The starting design is a 124-residue nanobody modelled against a DUF2794 domain-containing protein, where it sits across a helix and the neighboring strands.

Target sequence: MNLTLVQTGVAQSSPTPLPVVPFDRMELTLILSVYGRKVGQGEWRDYAMDFLRERALFSIYARVSERPLYVVEKAPKLRNKQGQYSVINQQGRILKRGHDLRQVLRVLDPDLAVVE

Starting nanobody: QVQLVESGGGLVQAGGSLRLSCAASGRTSSLFEVGWFRRAPGKEREFVATIIWFADSAFYTDSVKGRFTISRDHAKNTVSLQMNSLRPEDTAVYYCAAIDFGKRPQRFSEPDYWGQGTRVTVSA

Predicted structure:
């Protein structure tokens, strides 16, 4: 369920959406703080968000319509294993996985403050 | 079904200031981002600044950081761009743009709504 649907309460008689994994408000704030630094520098040009049945994806692009340069993934089924958050590069390689999104995002933005 | 109307453009000397305003009307409750793009003569449209509705976070292109401030008036559904220390290279048509969280996929480069634009000219 995305944030907007919860807040606005869809008034139409549309079918109930299938359950999806969203990024929550705190996760989005953190991801977008990293994105905002890089887009301001001109390194990143676009993003896309996809909320899927088993994972949420934040895809980062250097150019519109190309393959993502990076993907930030939330996979709750891995929460009790190696961690639900990861950053994946363009070749499909996991650059970092972990339980703490802030720590995982440091692979993209080493200046991101760490809250211990 | 969101309409965006810009105002506040004009002619100003280098070093001067202008305040742009974008009034949003219609079904604005699902807006995710509202911000500003600009197009200089002979150039492609470029990102200037945006504000994230739910987090009140603002992002800027590097060339305007420290000079431009984006702000939101929640009661009036208005987004403003305070433009200080203007330079001739800031000359452009400035467009208000908005991303609707209820539309999918959400793409930063493909806002769902655009205003008509307001012209800013900065003379030397």
């Amino acid at each position: 369920m995305n944030l907007t649907l919860v807040q606005t309460g869809v008034a139409q008689s549309s079918p109930t959406p299938l359950p999806v994994v969203p990024f929550d408000r705190m996760e989005l704030t953190l991801i977008l703080s990293v994105y905002g630094r890089k887009v301001g520098q001109g390194e990143w040009r676009d993003y896309a968000m996809d909320f899927l049945r088993e994972r949420a994806l934040f895809s980062i692009y250097a150019r519109v319509s190309e393959r993502p340069l990076y993907v930030v993934e939330k996979a709750p089924k891995l929460r009790n294993k190696q961690g639900q958050y990861s950053v994946i590069n363009q070749q499909g390689r996991i650059l970092k996985r972990g339980h703490d999104l802030r720590q995982v995002l440091r692979v993209l933005d080493p200046d991101l403050a760490v809250v211990e | 079904q969101v309409q965006l109307v810009e105002s506040g453009g004009g002619l100003v000397q280098a070093g001067g200031s202008l305040r742009l305003s974008c009034a949003a009307s219609g079904r604005t409750s699902s807006l995710f981002e509202v911000g500003w793009f600009r197009r200089a003569p002979g150039k492609e449209r470029e990102f200037v600044a945006t504000i994230i509705w739910f987090a009140d976070s603002a992002f800027y292109t590097d060339s305007v950081k420290g000079r431009f401030t984006i702000s939101r008036d929640h009661a009036k559904n208005t987004v403003s761009l305070q433009m200080n220390s203007l330079r001739p290279e800031d000359t452009a048509v400035y467009y208000c743009a908005a991303i609707d969280f209820g539309k999918r996929p959400q793409r930063f480069s493909e806002p769902d709504y655009w205003g008509q634009g307001t012209r800013v000219t900065v003379s030397a």

Residues are numbered sequentially along each chain, with no antibody numbering scheme. On the helical side, the binder's F32 and I52 meet target L32, its F54 rests against R25 and L28, and its F59, F47 and D62 reach the stretch from G36 to Q41. CDR3 follows the target strand from D46 to F51: binder F108 pairs backbones with Y47, and binder R107 forms a salt bridge with D46. Every structure and outcome here is computed rather than measured. Each candidate is built from, and compared with, the best design so far, called the incumbent.

What happens when F101L replaces an aromatic ring in CDR3 with leucine?

Result: Predicted affinity rises, and this candidate becomes the incumbent. The phenylalanine lay against target F51, whereas the leucine settles against L28 on the target helix. A smaller side chain that is still hydrophobic may fit more easily between helix and strand.

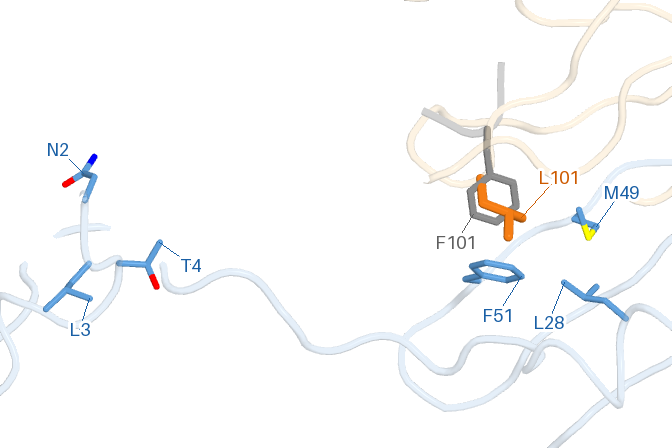
F101L near target L28, M49 and F51, with the old side chain in gray, the new one in orange and target residues in blue. Here and below, any dashes link polar atoms that lie close in one sampled model; the description keeps to bonds found in a majority of the models.

How does S57R in CDR2 fare together with F108I in CDR3?

Result: The calculation strongly disfavors the pair. Binder S57 only grazed target T29, but F108 lay against target Y35 and Y47 and hydrogen bonded through its backbone to D46 and Y47. Neither new residue can be placed reliably, so the contacts cannot show which mutation is responsible.

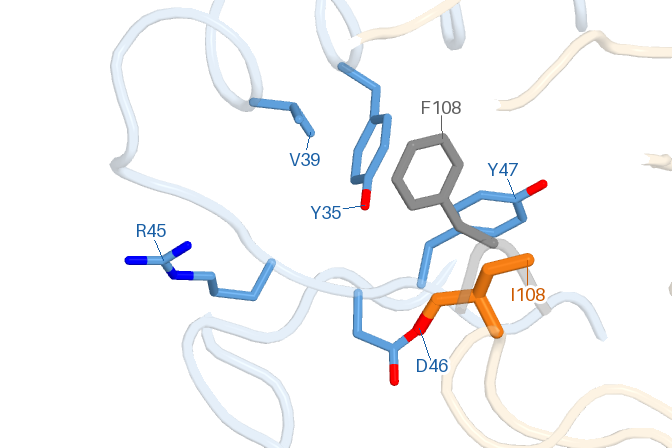
F108I with target Y35, V39, D46 and Y47.

Does it matter if R104K exchanges one positive side chain for another in CDR3?

Result: Predicted affinity is about the same, and the incumbent stays. The arginine touched target F51, while the lysine finds no lasting partner, and binder L101 loses its contact with target L28. These losses appear to cost little here.

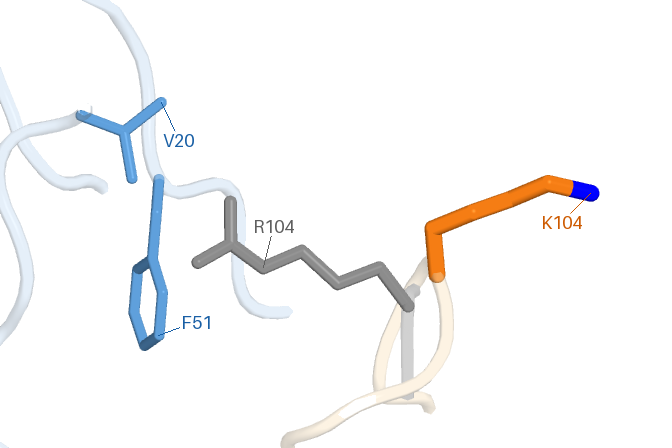
R104K beside target V20 and F51.

What does E33L, which removes a charge from CDR1, do?

Result: Predicted affinity rises sharply, and the mutation is carried forward. The glutamate both touched target Y47 and hydrogen bonded to it; leucine keeps only the packing. Elsewhere, binder F54 gains contact with target L28, and binder D62 stops packing against G40 and Q41. The likely explanation is that the hydrogen bond did not repay the cost of stripping water from a carboxylate, a cost leucine avoids.

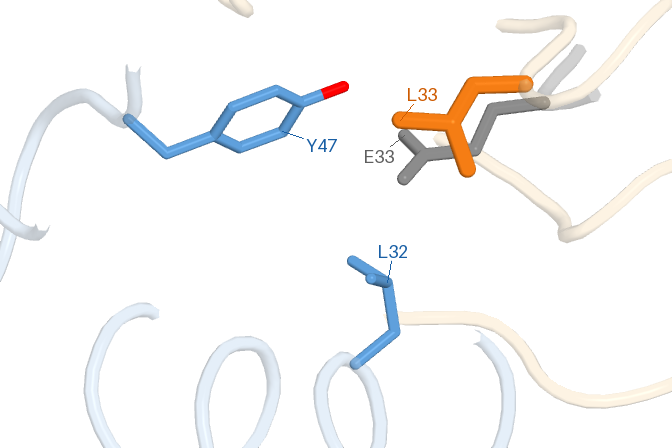
E33L next to target L32 and Y47.

How does the interface respond to a larger ring in CDR3, F108W?

Result: This candidate is disfavored by the calculation. Tryptophan keeps the phenylalanine's backbone hydrogen bonds and its contacts with target Y35, D46 and Y47, and it adds V39. However, binder F59 leaves target Y35 and V39 and picks up S33. The bigger ring may be gaining its place at a neighbor's expense.

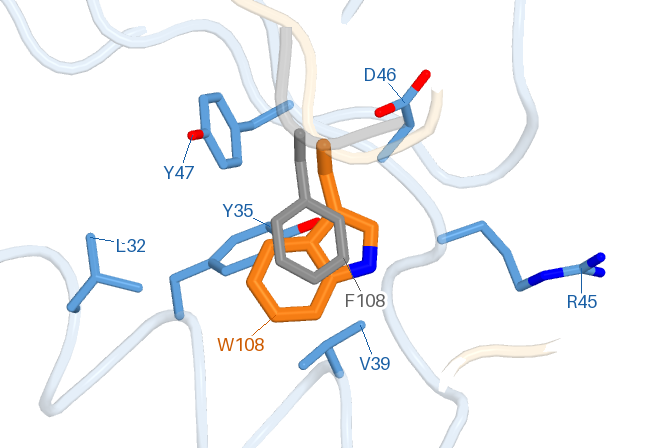
F108W among target Y35, V39, D46 and Y47.

What if I99D and Q106E put two acidic residues into CDR3?

Result: Predicted affinity falls steeply. The direct contacts do not explain it: binder position 99 still only brushes target Y47, and position 106 keeps its packing and backbone hydrogen bond with M49. Binder F32 and F59 do lose contact with target L28 and L32, respectively. Negative charge near this largely hydrophobic patch may be costly, but the two mutations cannot be judged separately.

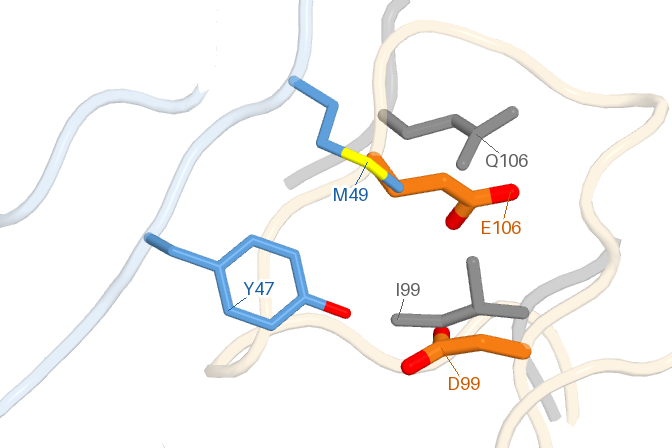
I99D and Q106E with target Y47 and M49.

What comes of combining F32L in CDR1 with K103N in CDR3?

Result: The pair is favored by the calculation, and both mutations join the incumbent. Binder F32 reached target L28, L32 and M49, while its leucine replacement touches only target L32. Binder position 103 has no persistent contact before or after. Nearby, binder L101 gains target F51, P105 gains D50, and Q106 adds a hydrogen bond to Y47. CDR3 may be seating better along the strand, though either mutation could be the cause.

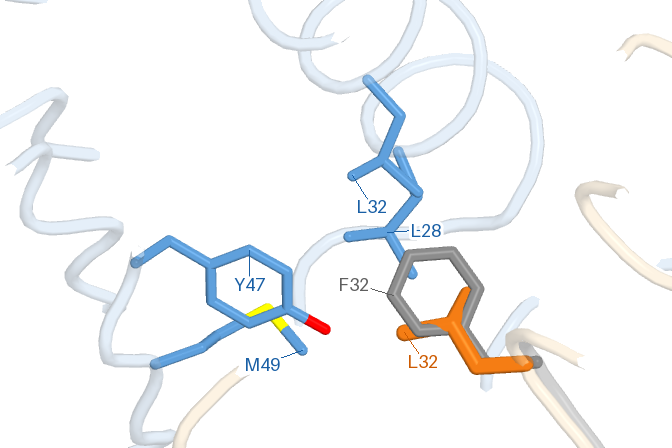
Binder mutation F32L facing target L28, L32, Y47 and M49.

Does enlarging a CDR2 aromatic with F54W make a difference?

Result: The calculation shows no real preference, so F54 stays. Both rings rest against target R25 and L28, and tryptophan adds a hydrogen bond to T29. That bond may simply replace one with water, leaving little net gain.

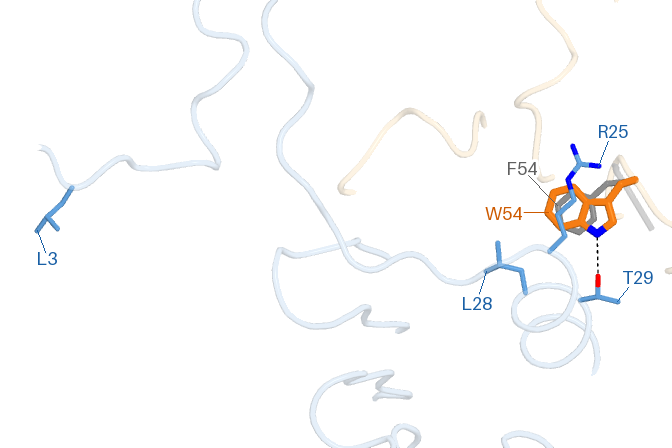
F54W alongside target R25, L28 and T29.

What is the effect of shortening a CDR1 side chain with L33V?

Result: Predicted affinity falls. Leucine reached target Y47, but valine makes no consistent contact, and binder F108 also stops packing against target D46. Being nonpolar is apparently not enough at this position; the side chain seems to need the length to reach the tyrosine.

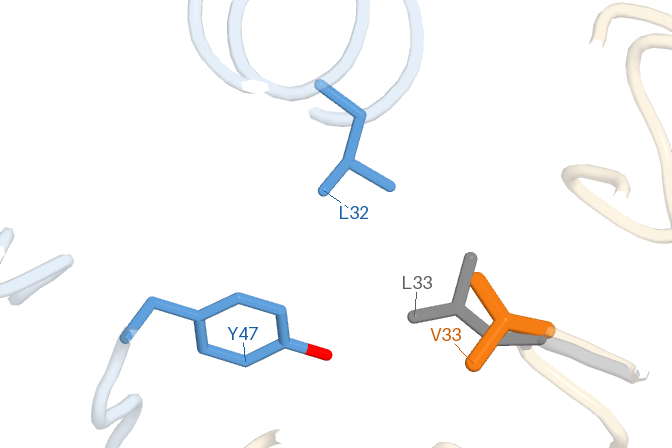
L33V near target L32 and Y47.

How does F59Y, which adds a hydroxyl in CDR2, compare?

Result: The calculation disfavors it. Phenylalanine covered target Y35, G36 and V39, whereas tyrosine sits over S33 and G36. Binder D62 gains a backbone hydrogen bond to target G40, evidently without making up the difference. The hydroxyl probably steers the ring away from a hydrophobic seat on the helix.

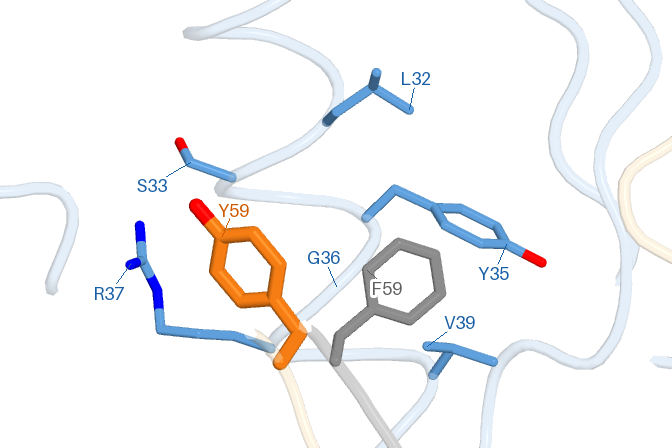
F59Y with target S33, Y35, G36 and V39.

What happens when CDR3 takes both L101V and S109K?

Result: Predicted affinity falls for this candidate. Valine hardly reaches target L28 and F51, both of which leucine packed against. Lysine at binder position 109 touches target D46 and keeps the backbone hydrogen bond to it, but loses serine's side-chain bond and forms no salt bridge in return. Either change could account for the drop.

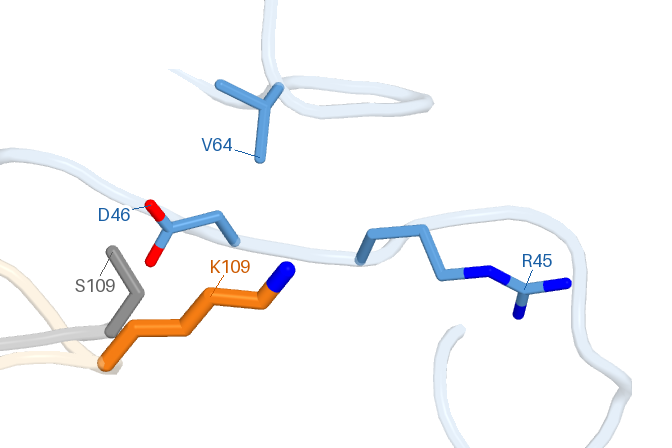
S109K beside target R45, D46 and V64.

And if S109G removes that side chain altogether?

Result: Glycine is disfavored by the calculation. The backbone hydrogen bond to target D46 survives, but the one from the serine hydroxyl is gone, and framework residue F47 of the binder loses target V39. This suggests that the hydroxyl contributes, although glycine's extra flexibility could also play a part.

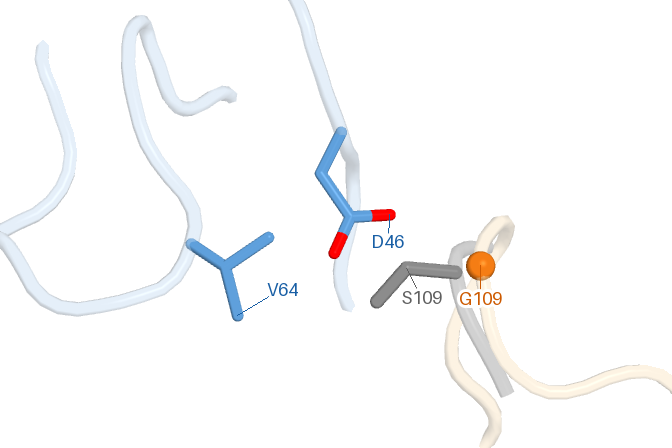
S109G with target D46 and V64.

How does a bulky aromatic fare in CDR3 with L101W?

Result: Predicted affinity falls. Leucine bridged target L28 and F51, while tryptophan gives up F51 and lies against D24, R25 and L28. Binder F54 loses target L28, and binder P105 loses D50. Together with the earlier preference for leucine over phenylalanine, this points to a space better suited to a medium aliphatic side chain.

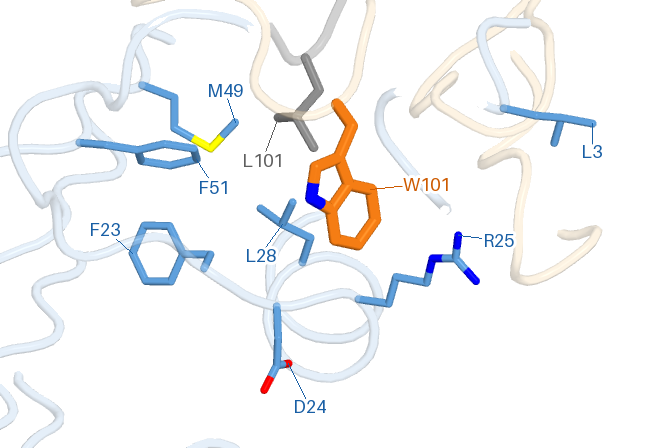
L101W among target D24, R25, L28 and F51.

What does R104H do by putting a compact ring in place of a CDR3 arginine?

Result: Predicted affinity is essentially unchanged, and the incumbent keeps R104. Arginine lay along target D50 and F51; histidine holds on to F51 and trades D50 for V20. Since histidine is mostly neutral, a positive charge seems unnecessary here.

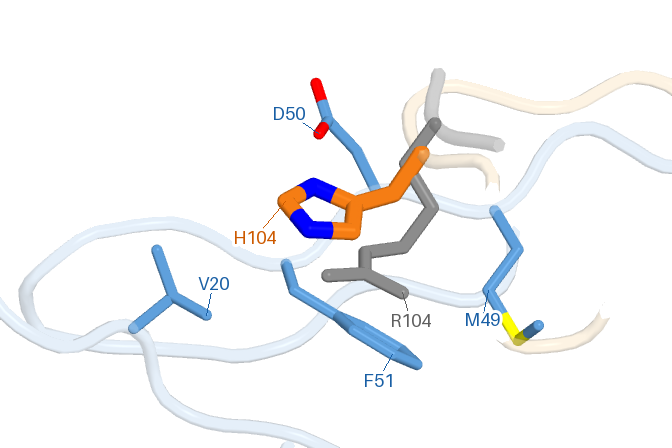
R104H near target V20, D50 and F51.

What about replacing another CDR3 arginine, with R107L?

Result: The calculation disfavors this mutation. Arginine formed a salt bridge with target D46 and leaned on A48 and Y61, and leucine retains only A48. Binder R104 and Q106 also lose packing against target F51 and Y47, respectively. Both the charge and the reach of R107 plausibly matter.

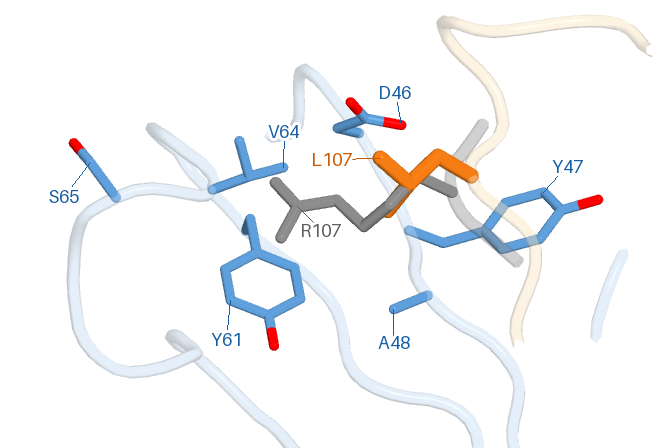
R107L with target D46, A48 and Y61.

How does L33I in CDR1 perform alongside R107M in CDR3?

Result: With this pair, predicted affinity falls. Isoleucine keeps leucine's contact with target Y47 and adds target L32. Methionine touches A48 but loses Y61 and the D46 salt bridge. The resemblance to R107L makes binder position 107 the likelier source of the loss, though the effect of L33I alone is unknown.

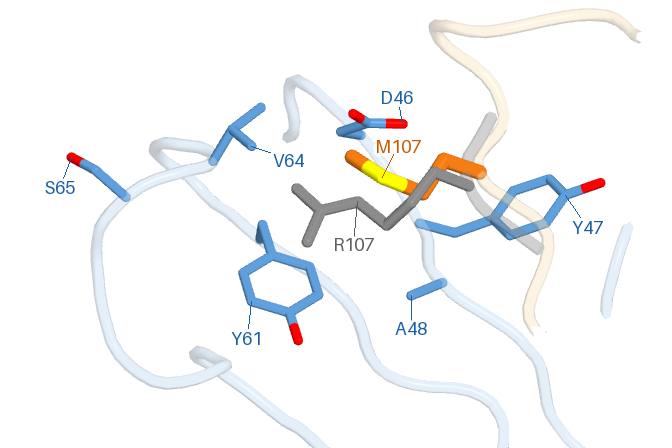
R107M beside target D46, A48 and Y61.

What follows from pairing S57R in CDR2 with R104F in CDR3?

Result: The calculation rates the candidate about level with the incumbent, and neither mutation is kept. Where serine had no stable contact, binder R57 touches target T29 and forms a salt bridge with E116. Binder F104 keeps target F51 but loses D50. The effects may be small or may cancel. Since S57R is tolerated here, F108I becomes the main suspect for the earlier large drop.

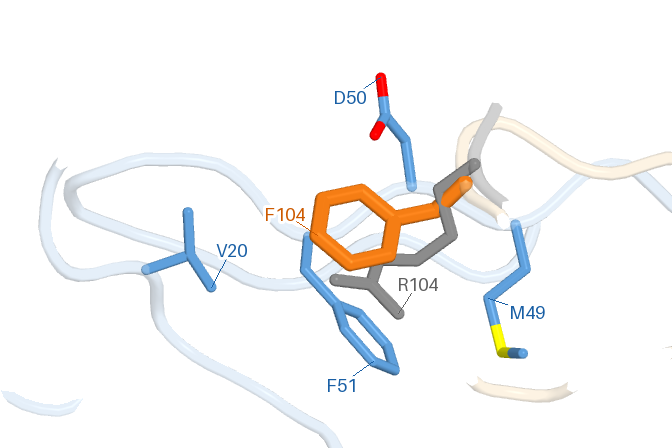
R104F with target V20, M49, D50 and F51.

Does a polar aromatic, R104Y, shift the balance?

Result: Predicted affinity holds about steady, leaving the incumbent in place. Like histidine, tyrosine contacts target V20 and F51 instead of arginine's D50 and F51. The two arrangements appear to be worth much the same.

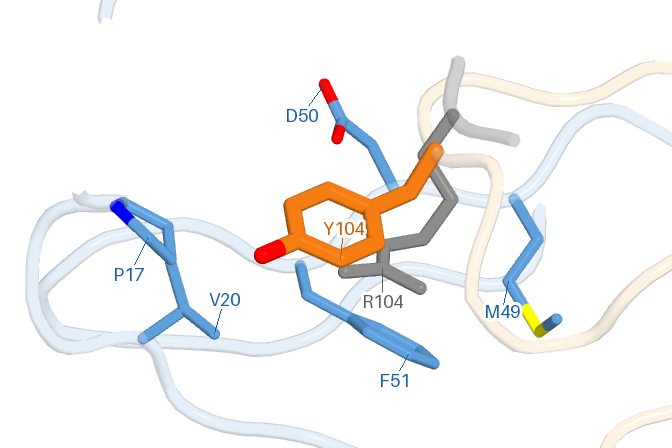
R104Y next to target V20, D50 and F51.

How does a branched aliphatic side chain, R104I, behave in the same spot?

Result: It is neither favored nor disfavored by the calculation, and R104 remains. Isoleucine preserves the contacts with target D50 and F51 and adds M49. With such different side chains faring alike, this position seems to have little influence on predicted affinity.

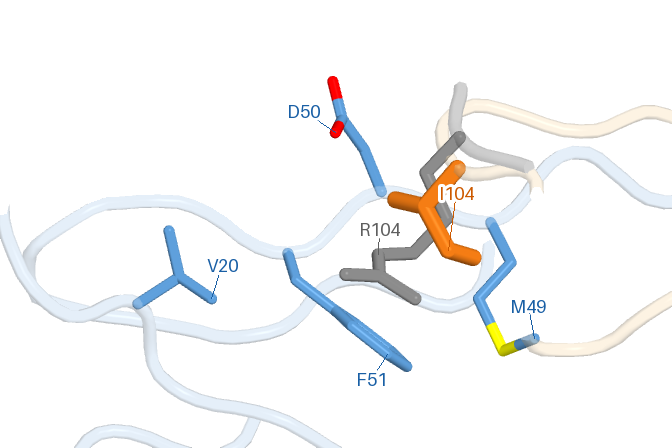
R104I alongside target M49, D50 and F51.

The best design in the series carries F32L, E33L, F101L and K103N. The calculation strongly favors it over the start, and its interface is modelled with confidence.

Final nanobody: QVQLVESGGGLVQAGGSLRLSCAASGRTSSLLLVGWFRRAPGKEREFVATIIWFADSAFYTDSVKGRFTISRDHAKNTVSLQMNSLRPEDTAVYYCAAIDLGNRPQRFSEPDYWGQGTRVTVSA

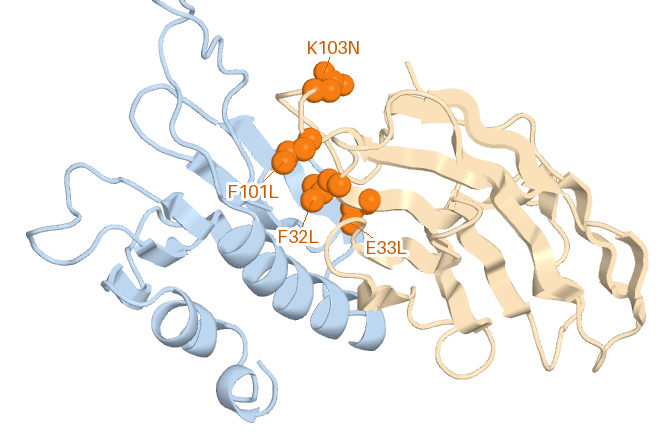
The whole final complex, with the target in pale blue, the binder in pale orange and the side chains that differ from the start as orange spheres.

Against this target, the predictions favor a binder that pairs with the strand and covers the adjacent helix with well-fitted hydrophobic side chains. Along the strand, binder Q106 and F108 make backbone hydrogen bonds with target M49 and Y47, while target D46 is held by a salt bridge from R107 and by the hydroxyl of S109. Phenylalanine is the preferred ring at binder positions 108 and 59, both against target Y35.

Leucine is favored at binder position 33, where it is nonpolar and long enough to reach target Y47, and at 101, where it spans target L28 and F51. Binder L32 and N103 are supported only as a pair. There is more freedom at binder position 104, which accepts charged, aromatic and aliphatic side chains, and at 54, where phenylalanine and tryptophan do about equally well.

In the binder, the predictions argue against glutamate or a short valine at 33, large aromatics at 101, tryptophan at 108, tyrosine at 59, acidic residues at 99 and 106 together, and giving up the side-chain bonds from 107 or 109 to target D46. They favor side chains that fit their space and leave their neighbors seated over ones that merely add bulk.